Single substitutions in a nanobody designed against a Bacteroidota ATPase

The starting design is a 125-residue nanobody (VHH) that sits with all three complementarity-determining regions (CDRs) against an ATPase from Bacteroidota. The structures are modeled rather than measured, and every effect on binding is a prediction drawn from them.

Target sequence, possibly a single domain of the protein: MKKYILSLLTVVALTLNSTAQSKITETSIEVDGLCGMCKQRIENAAYLPGVKKVNWDKETHQLDLVFRNDKVSKKDIIASINTAGHDVKGAIASDEQYANIHGCCRYRDEGLRANNGLGDALCNKEKK

Starting nanobody sequence: EVQLVESGGGLVQPGGSLRLSCAASGFPLSQEAMYWVRQAPGKGLEWVSEIIGALAKTKYPQSVRGRFTISRDNAKNTLYLQMNSLRPEDTAVYYCAKLDPYSDNRNILDALDVRGQGTLVTVSS

Computed backbone of the complex, before any changes:
Amino acid sequence: MKKYILSLLTVVALTLNSTAQSKITETSIEVDGLCGMCKQRIENAAYLPGVKKVNWDKETHQLDLVFRNDKVSKKDIIASINTAGHDVKGAIASDEQYANIHGCCRYRDEGLRANNGLGDALCNKEKK
Amino acid sequence: EVQLVESGGGLVQPGGSLRLSCAASGFPLSQEAMYWVRQAPGKGLEWVSEIIGALAKTKYPQSVRGRFTISRDNAKNTLYLQMNSLRPEDTAVYYCAKLDPYSDNRNILDALDVRGQGTLVTVSS
Repeated sequence: MKKYILSLLTVVALTLNSTAQSKITETSIEVDGLCGMCKQRIENAAYLPGVKKVNWDKETHQLDLVFRNDKVSKKDIIASINTAGHDVKGAIASDEQYANIHGCCRYRDEGLRANNGLGDALCNKEKK
Repeated sequence: EVQLVESGGGLVQPGGSLRLSCAASGFPLSQEAMYWVRQAPGKGLEWVSEIIGALAKTKYPQSVRGRFTISRDNAKNTLYLQMNSLRPEDTAVYYCAKLDPYSDNRNILDALDVRGQGTLVTVSS
């Protein structure tokens, strides 16, 4: 004797309310440095494949970034900046990495930081 | 394991002083961006001091500038907040926190990855 069980298959449409995540990240990170030479080093280090924009401001120490977050991570960008010898807020370069930067760019040196407004002049002299 | 343990809170009269401590374990304070944040009754979190990295750079919001001093003792792996000229509006639970520099969060308070139990500061006559 076959029982006909008409199971009403209630299709619970799980509304997956996943907000589509942008593949582009815009952020700003704090990077220590003194001068235009530091700007070049920081921006070159940050400009990994997948990065769209970089701009480091020597007055504010803010590095503005726009990048493809499916191609590069913020962690990879920070690691590259640290390898170039520059401290990031919350993630500092090793002493060995820092020691390889030009003497005029030694932003950990209180004396060089205290020469407010003279950083470019000092680095320009050392370029020669 | 990363741990943060706050202490030193209590009841103090307006104009008084307190020194808060935050004992850190599982990571070196000297390599991190460290914060004191507070939560007043019925309010959201507010940062009140910051100390960053090898240079021990400090920042304060205007509400506490000149009254609060953040410091650290790297040998003891301990963070401090010296609070002077205390006011009734400083009444809050105080927490120390470590910044996660890799977080995608745009708000700094959401990027803090460790919070202890906090220590209560009550400023009342």

Numbering is sequential along each chain and follows no antibody scheme. The binder's Tyr35, Glu50, Ile52 and Leu99 surround target Lys89, while its Lys57 and Lys59 face an acidic patch formed by target Glu30 and Asp32. In CDR3, Pro101, Tyr102 and Ser103 lie across the target's helical Lys74, Lys75 and Ile78 and its loop residues Gly90 and Ala91. Elsewhere, binder Gln31 rests on target Ile92, and binder Leu55 on target Arg108 and Arg113.

Step 1 makes E32Y in CDR1, and predicted engagement with the target fades sharply relative to the starting design. Binder Glu32 only grazes target Gly90, yet the tyrosine variant cannot be placed reliably on the target. So slight a contact does not explain the loss, though the ring may be too bulky for the site.

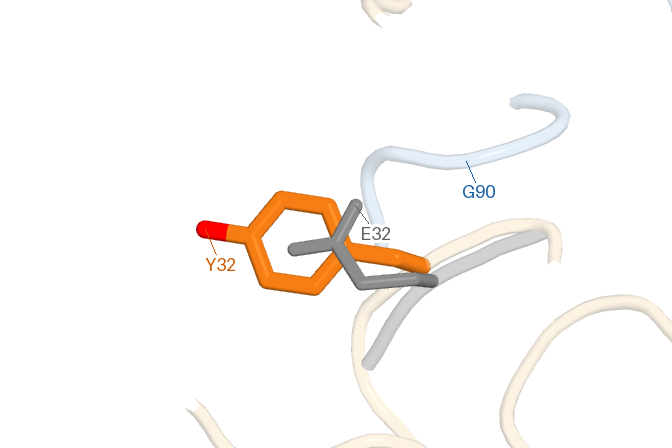
E32Y near target Gly90, with the old side chain in gray, the new one in orange and the target residue in blue. These views use one predicted model apiece and draw its polar contacts as dashes; some don't hold up in repeat predictions, and the text doesn't count them.

In step 2, were the binder to take on S103Y in CDR3, the expected result would be a loss of binding. Ser103 is linked to target Lys74 by a backbone hydrogen bond, and with tyrosine no dependable binding mode emerges. A large side chain may disturb the loop shape that allows this bond.

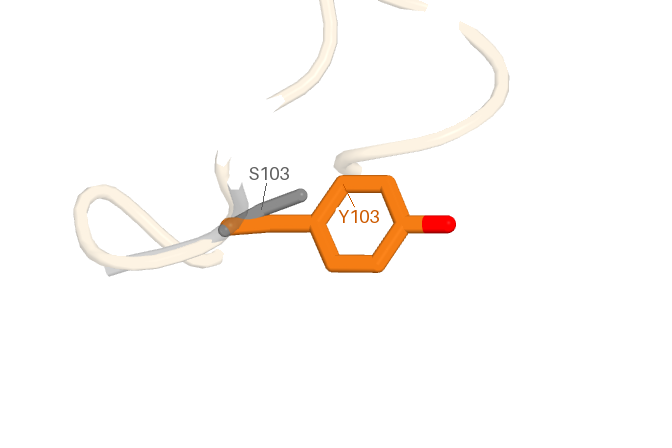
The S103Y substitution, with no target residue near enough to be drawn.

Following K57R in CDR2, step 3, the target is predicted to be bound about as well as by the running best, still the starting design. Lys57 forms salt bridges with target Glu30 and Asp32. Arginine keeps the bridge to Asp32 but comes near the like charge of target Arg113. Either cation appears acceptable at this acidic patch, and lysine is retained.

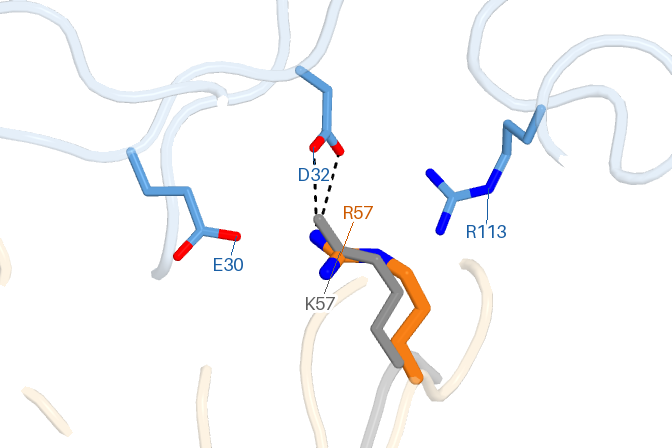
K57R with target Glu30, Asp32 and Arg113.

The Y102Q variant of step 4 is predicted to bind far less avidly than the running best. Tyr102 in CDR3 lies against Lys75 and Ile78 of the target helix, whereas the glutamine variant has no well-defined position on the target. A flexible amide is probably a poor replacement for a flat ring resting on isoleucine and the aliphatic stem of lysine.

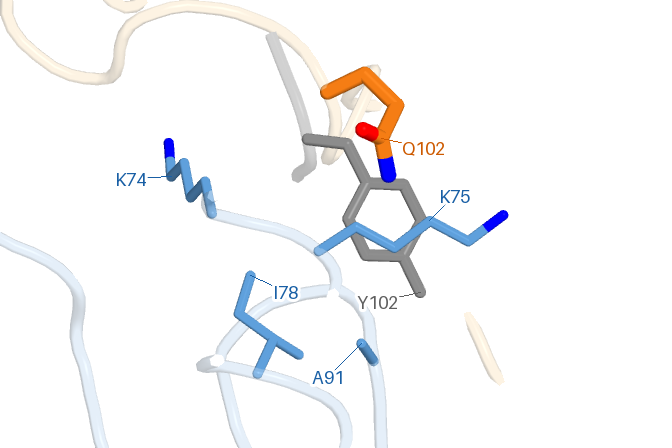
Y102Q laid onto the earlier design's pose, with target Lys74, Lys75, Ile78 and Ala91.

Step 5 examines D104L in CDR3, and the computed result is a gain in binding over the running best. Asp104 has no lasting contact with the target, but leucine settles against target Lys74. Lysine carries a long hydrocarbon chain beneath its charge, and covering it plausibly supplies the benefit. The gain comes even though the salt bridge from binder Lys59 to target Glu30 is lost. D104L is carried forward.

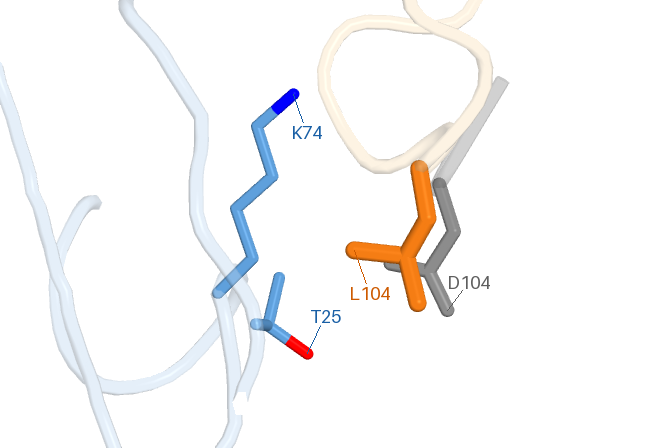
D104L with target Thr25 and Lys74.

In the Q31R variant of step 6, the modeled bond with the target is about as strong as in the running best. Glutamine and arginine at this CDR1 position both lean on target Ile92. The methylene groups they share probably provide the contact, and the added charge gains no salt bridge. Gln31 stays.

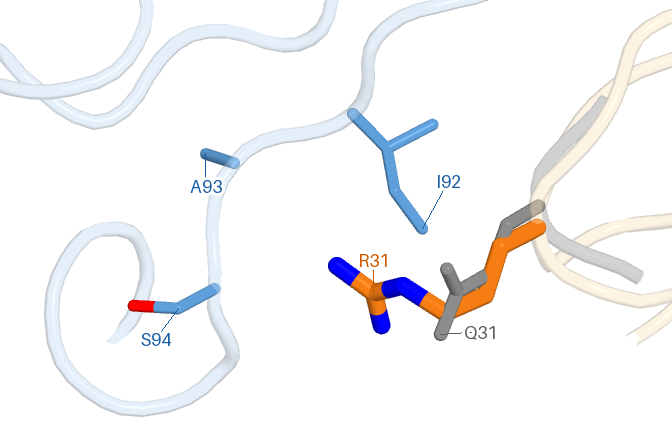
Q31R with target Ile92, Ala93 and Ser94.

Step 7 introduces Y102H, and engagement with the target is expected to fall far below that of the running best. The tyrosine's packing against target Lys75 and Ile78 gives way to a complex of uncertain geometry. Histidine is aromatic but smaller and more polar, which suggests that a ring alone is not enough here.

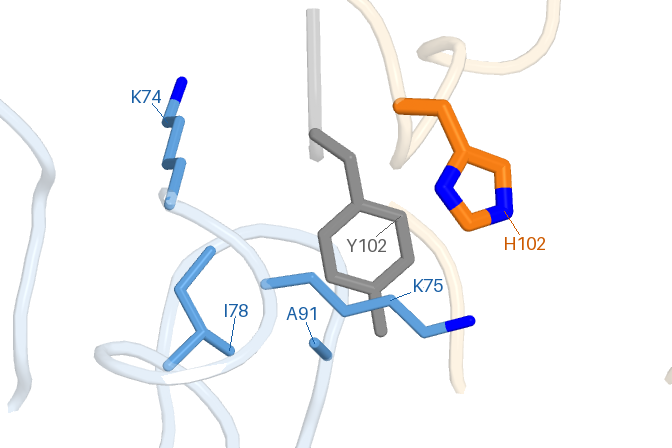
Y102H superimposed on the earlier design's pose, with target Lys74, Lys75, Ile78 and Ala91.

Were the binder to adopt L99E in CDR3, as it does in step 8, the predicted result would be a large loss of binding. Leu99 presses against target Lys89. Although glutamate could in principle pair with that lysine, the variant finds no convincing fit. The position seems to need nonpolar surface, and another carboxylate may be unwelcome where binder Glu50 already meets the charge.

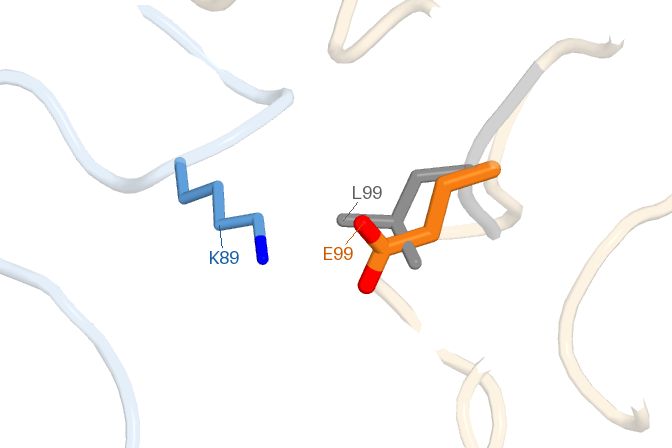
L99E beside target Lys89.

Following Y102N in step 9, the target is expected to be bound much worse than by the running best. The model gives no trustworthy arrangement for this variant. Asparagine is short and polar, and presumably cannot cover target Lys75 and Ile78 as the tyrosine ring does.

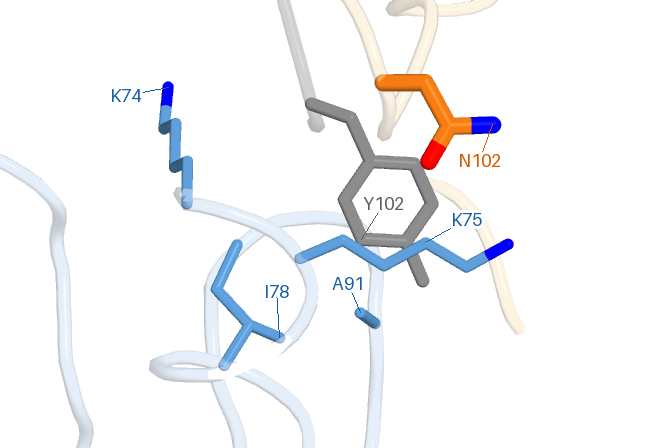
Y102N laid onto the earlier design's pose, with target Lys74, Lys75, Ile78 and Ala91.

The L99Q variant of step 10 is predicted to bind much less avidly than the running best. Where leucine fits closely against target Lys89, glutamine hardly reaches it. Because glutamine is neutral, charge alone cannot account for the losses at this position, and removal of leucine's hydrophobic packing is the more likely common cause.

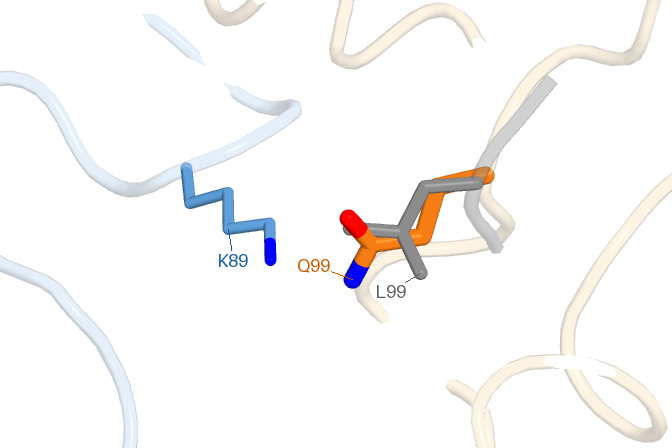
L99Q beside target Lys89.

Step 11 examines S103V, and the computed result is a large loss of binding relative to the running best. Serine takes part in the backbone hydrogen bond with target Lys74, while valine leaves the binder's placement unresolved. As with tyrosine, extra bulk or the removal of the small serine hydroxyl may alter the loop, but the contacts do not settle the cause.

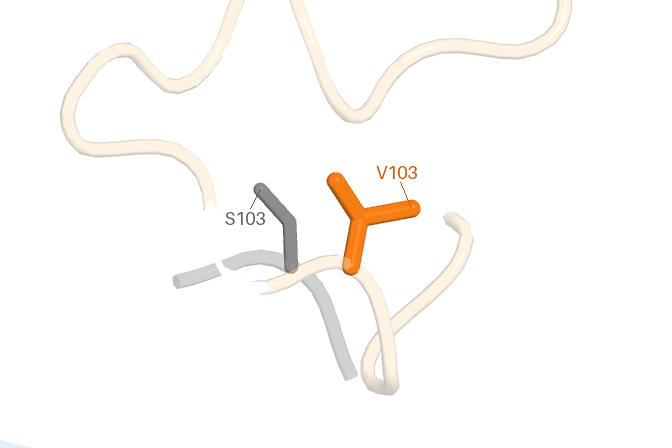
The S103V substitution, with no target residue close enough to appear.

In the Y102W variant of step 12, the bond with the target is predicted to be far weaker than in the running best. Tryptophan still lies against target Lys75 but gives up the contact that tyrosine makes with Ile78. The larger indole apparently fits this face of the helix poorly, so shape seems to matter more than aromatic area.

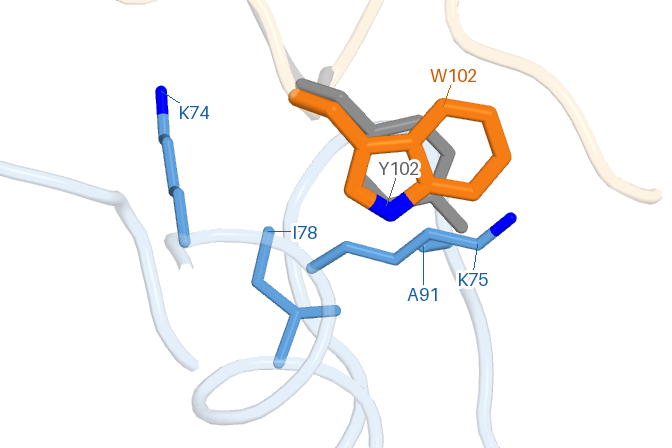
Y102W with target Lys74, Lys75, Ile78 and Ala91.

Step 13 makes P101L in CDR3, and modeled engagement with the target weakens greatly. Pro101 nestles against target Gly90 and Ala91 and has a backbone hydrogen bond to target Lys74, whereas the leucine variant takes up no reliable orientation. Proline's compact ring restricts the backbone and may hold CDR3 in a shape that reaches both the target loop and the helix.

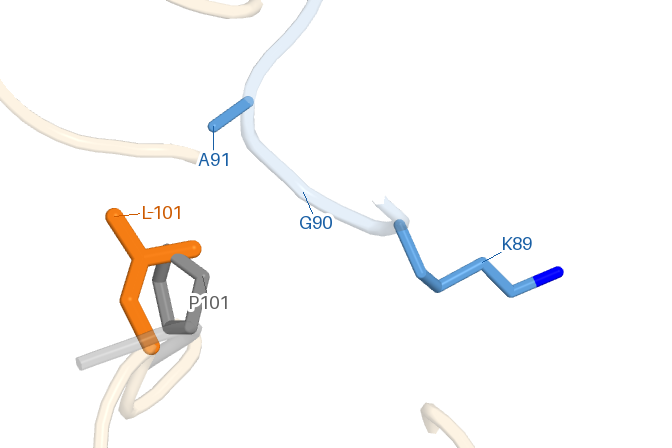
P101L with target Lys89, Gly90 and Ala91.

In step 14, were the binder to take on I52S in CDR2, the expected result would be an improvement in binding. Serine remains in contact with target Lys89, as isoleucine is, and the salt bridge between binder Lys59 and target Glu30 returns. A smaller, polar side chain may ease crowding among these charged residues and let the pair form again. I52S joins D104L in the running best.

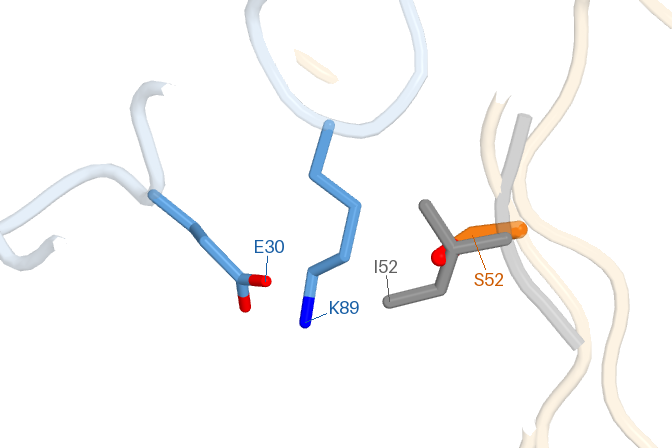
I52S with target Glu30 and Lys89.

Following R106N in CDR3, step 15, the target is predicted to be bound about as well as by the running best. Arg106 lies along Glu26 in a target strand, forming a salt bridge with its side chain and a hydrogen bond to its backbone. Asparagine instead hydrogen-bonds to target Thr27. Surface salt bridges often yield little net energy, which may explain the even trade. Arg106 is kept.

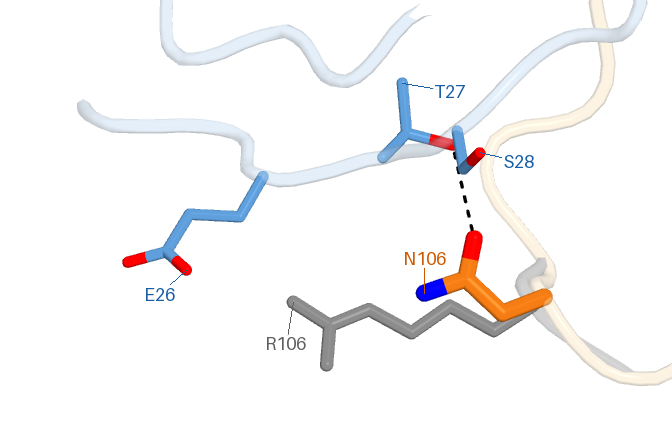
R106N with target Glu26, Thr27 and Ser28.

The Y102G variant of step 16 is predicted to bind less avidly than the running best. Without the ring, position 102 only brushes target Lys74, Lys75 and Ile78. Binder Ser52 also loses its contact with target Lys89, and binder Pro101 its contact with target Ala91. The penalty is milder than for the earlier replacements of Tyr102, perhaps because glycine removes the packing without adding an ill-fitting group.

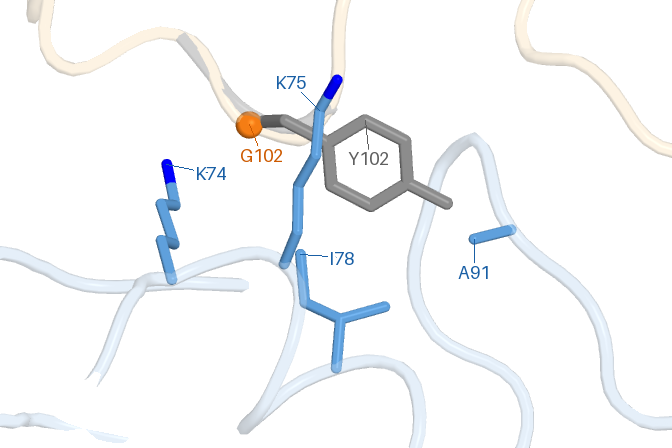
Y102G with target Lys74, Lys75, Ile78 and Ala91.

Step 17 examines Y102D, and the computed result is a large loss of binding relative to the running best. The ring that covers target Lys75 and Ile78 is gone, and no credible complex is obtained. Despite the nearby lysines, a short carboxylate probably cannot replace that packing and would be costly to strip of water beside isoleucine.

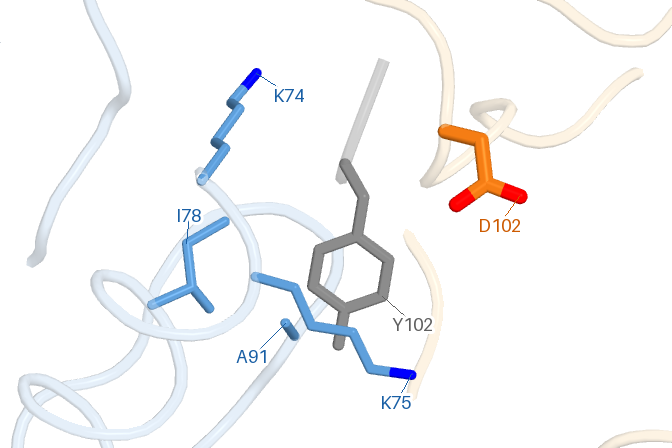
Y102D superimposed on the earlier design's pose, with target Lys74, Lys75, Ile78 and Ala91.

The best design in the series is I52S+D104L. It is predicted to bind far better than the starting design, although its interface is modeled with only moderate confidence.

Final nanobody sequence: EVQLVESGGGLVQPGGSLRLSCAASGFPLSQEAMYWVRQAPGKGLEWVSEISGALAKTKYPQSVRGRFTISRDNAKNTLYLQMNSLRPEDTAVYYCAKLDPYSLNRNILDALDVRGQGTLVTVSS

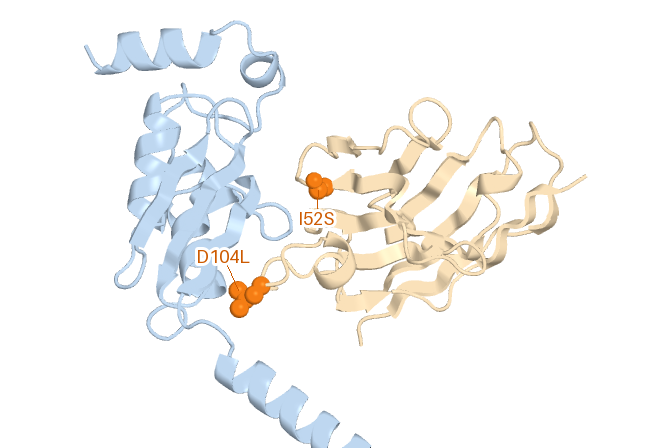
The final complex, with the target in pale blue, the binder in pale orange and the I52S+D104L side chains as orange spheres.

Taken together, the predictions favor a binder whose CDR3 fits closely over the target's Lys74 to Ile78 helical face and Lys89 to Ala91 loop. That fit draws on a nonpolar leucine at binder position 99, proline at 101, tyrosine at 102, a small serine at 103 and leucine rather than aspartate at 104. Around target Lys89, the favored design pairs the charge with binder Glu50 and has serine rather than isoleucine at 52, while its Lys57 and Lys59 meet the acidic patch of target Glu30 and Asp32. There is some latitude in the binder, since arginine at 31 or 57 and asparagine at 106 leave predicted binding about the same.

The predictions disfavor every tested replacement of binder Tyr102, even aromatic ones, along with glutamate or glutamine at 99, leucine at 101, bulkier residues at 103 and tyrosine at 32. They also caution against answering each target lysine with an acid: at binder positions 99, 102 and 104, a side chain that packs against the lysine is preferred to one bearing the opposite charge.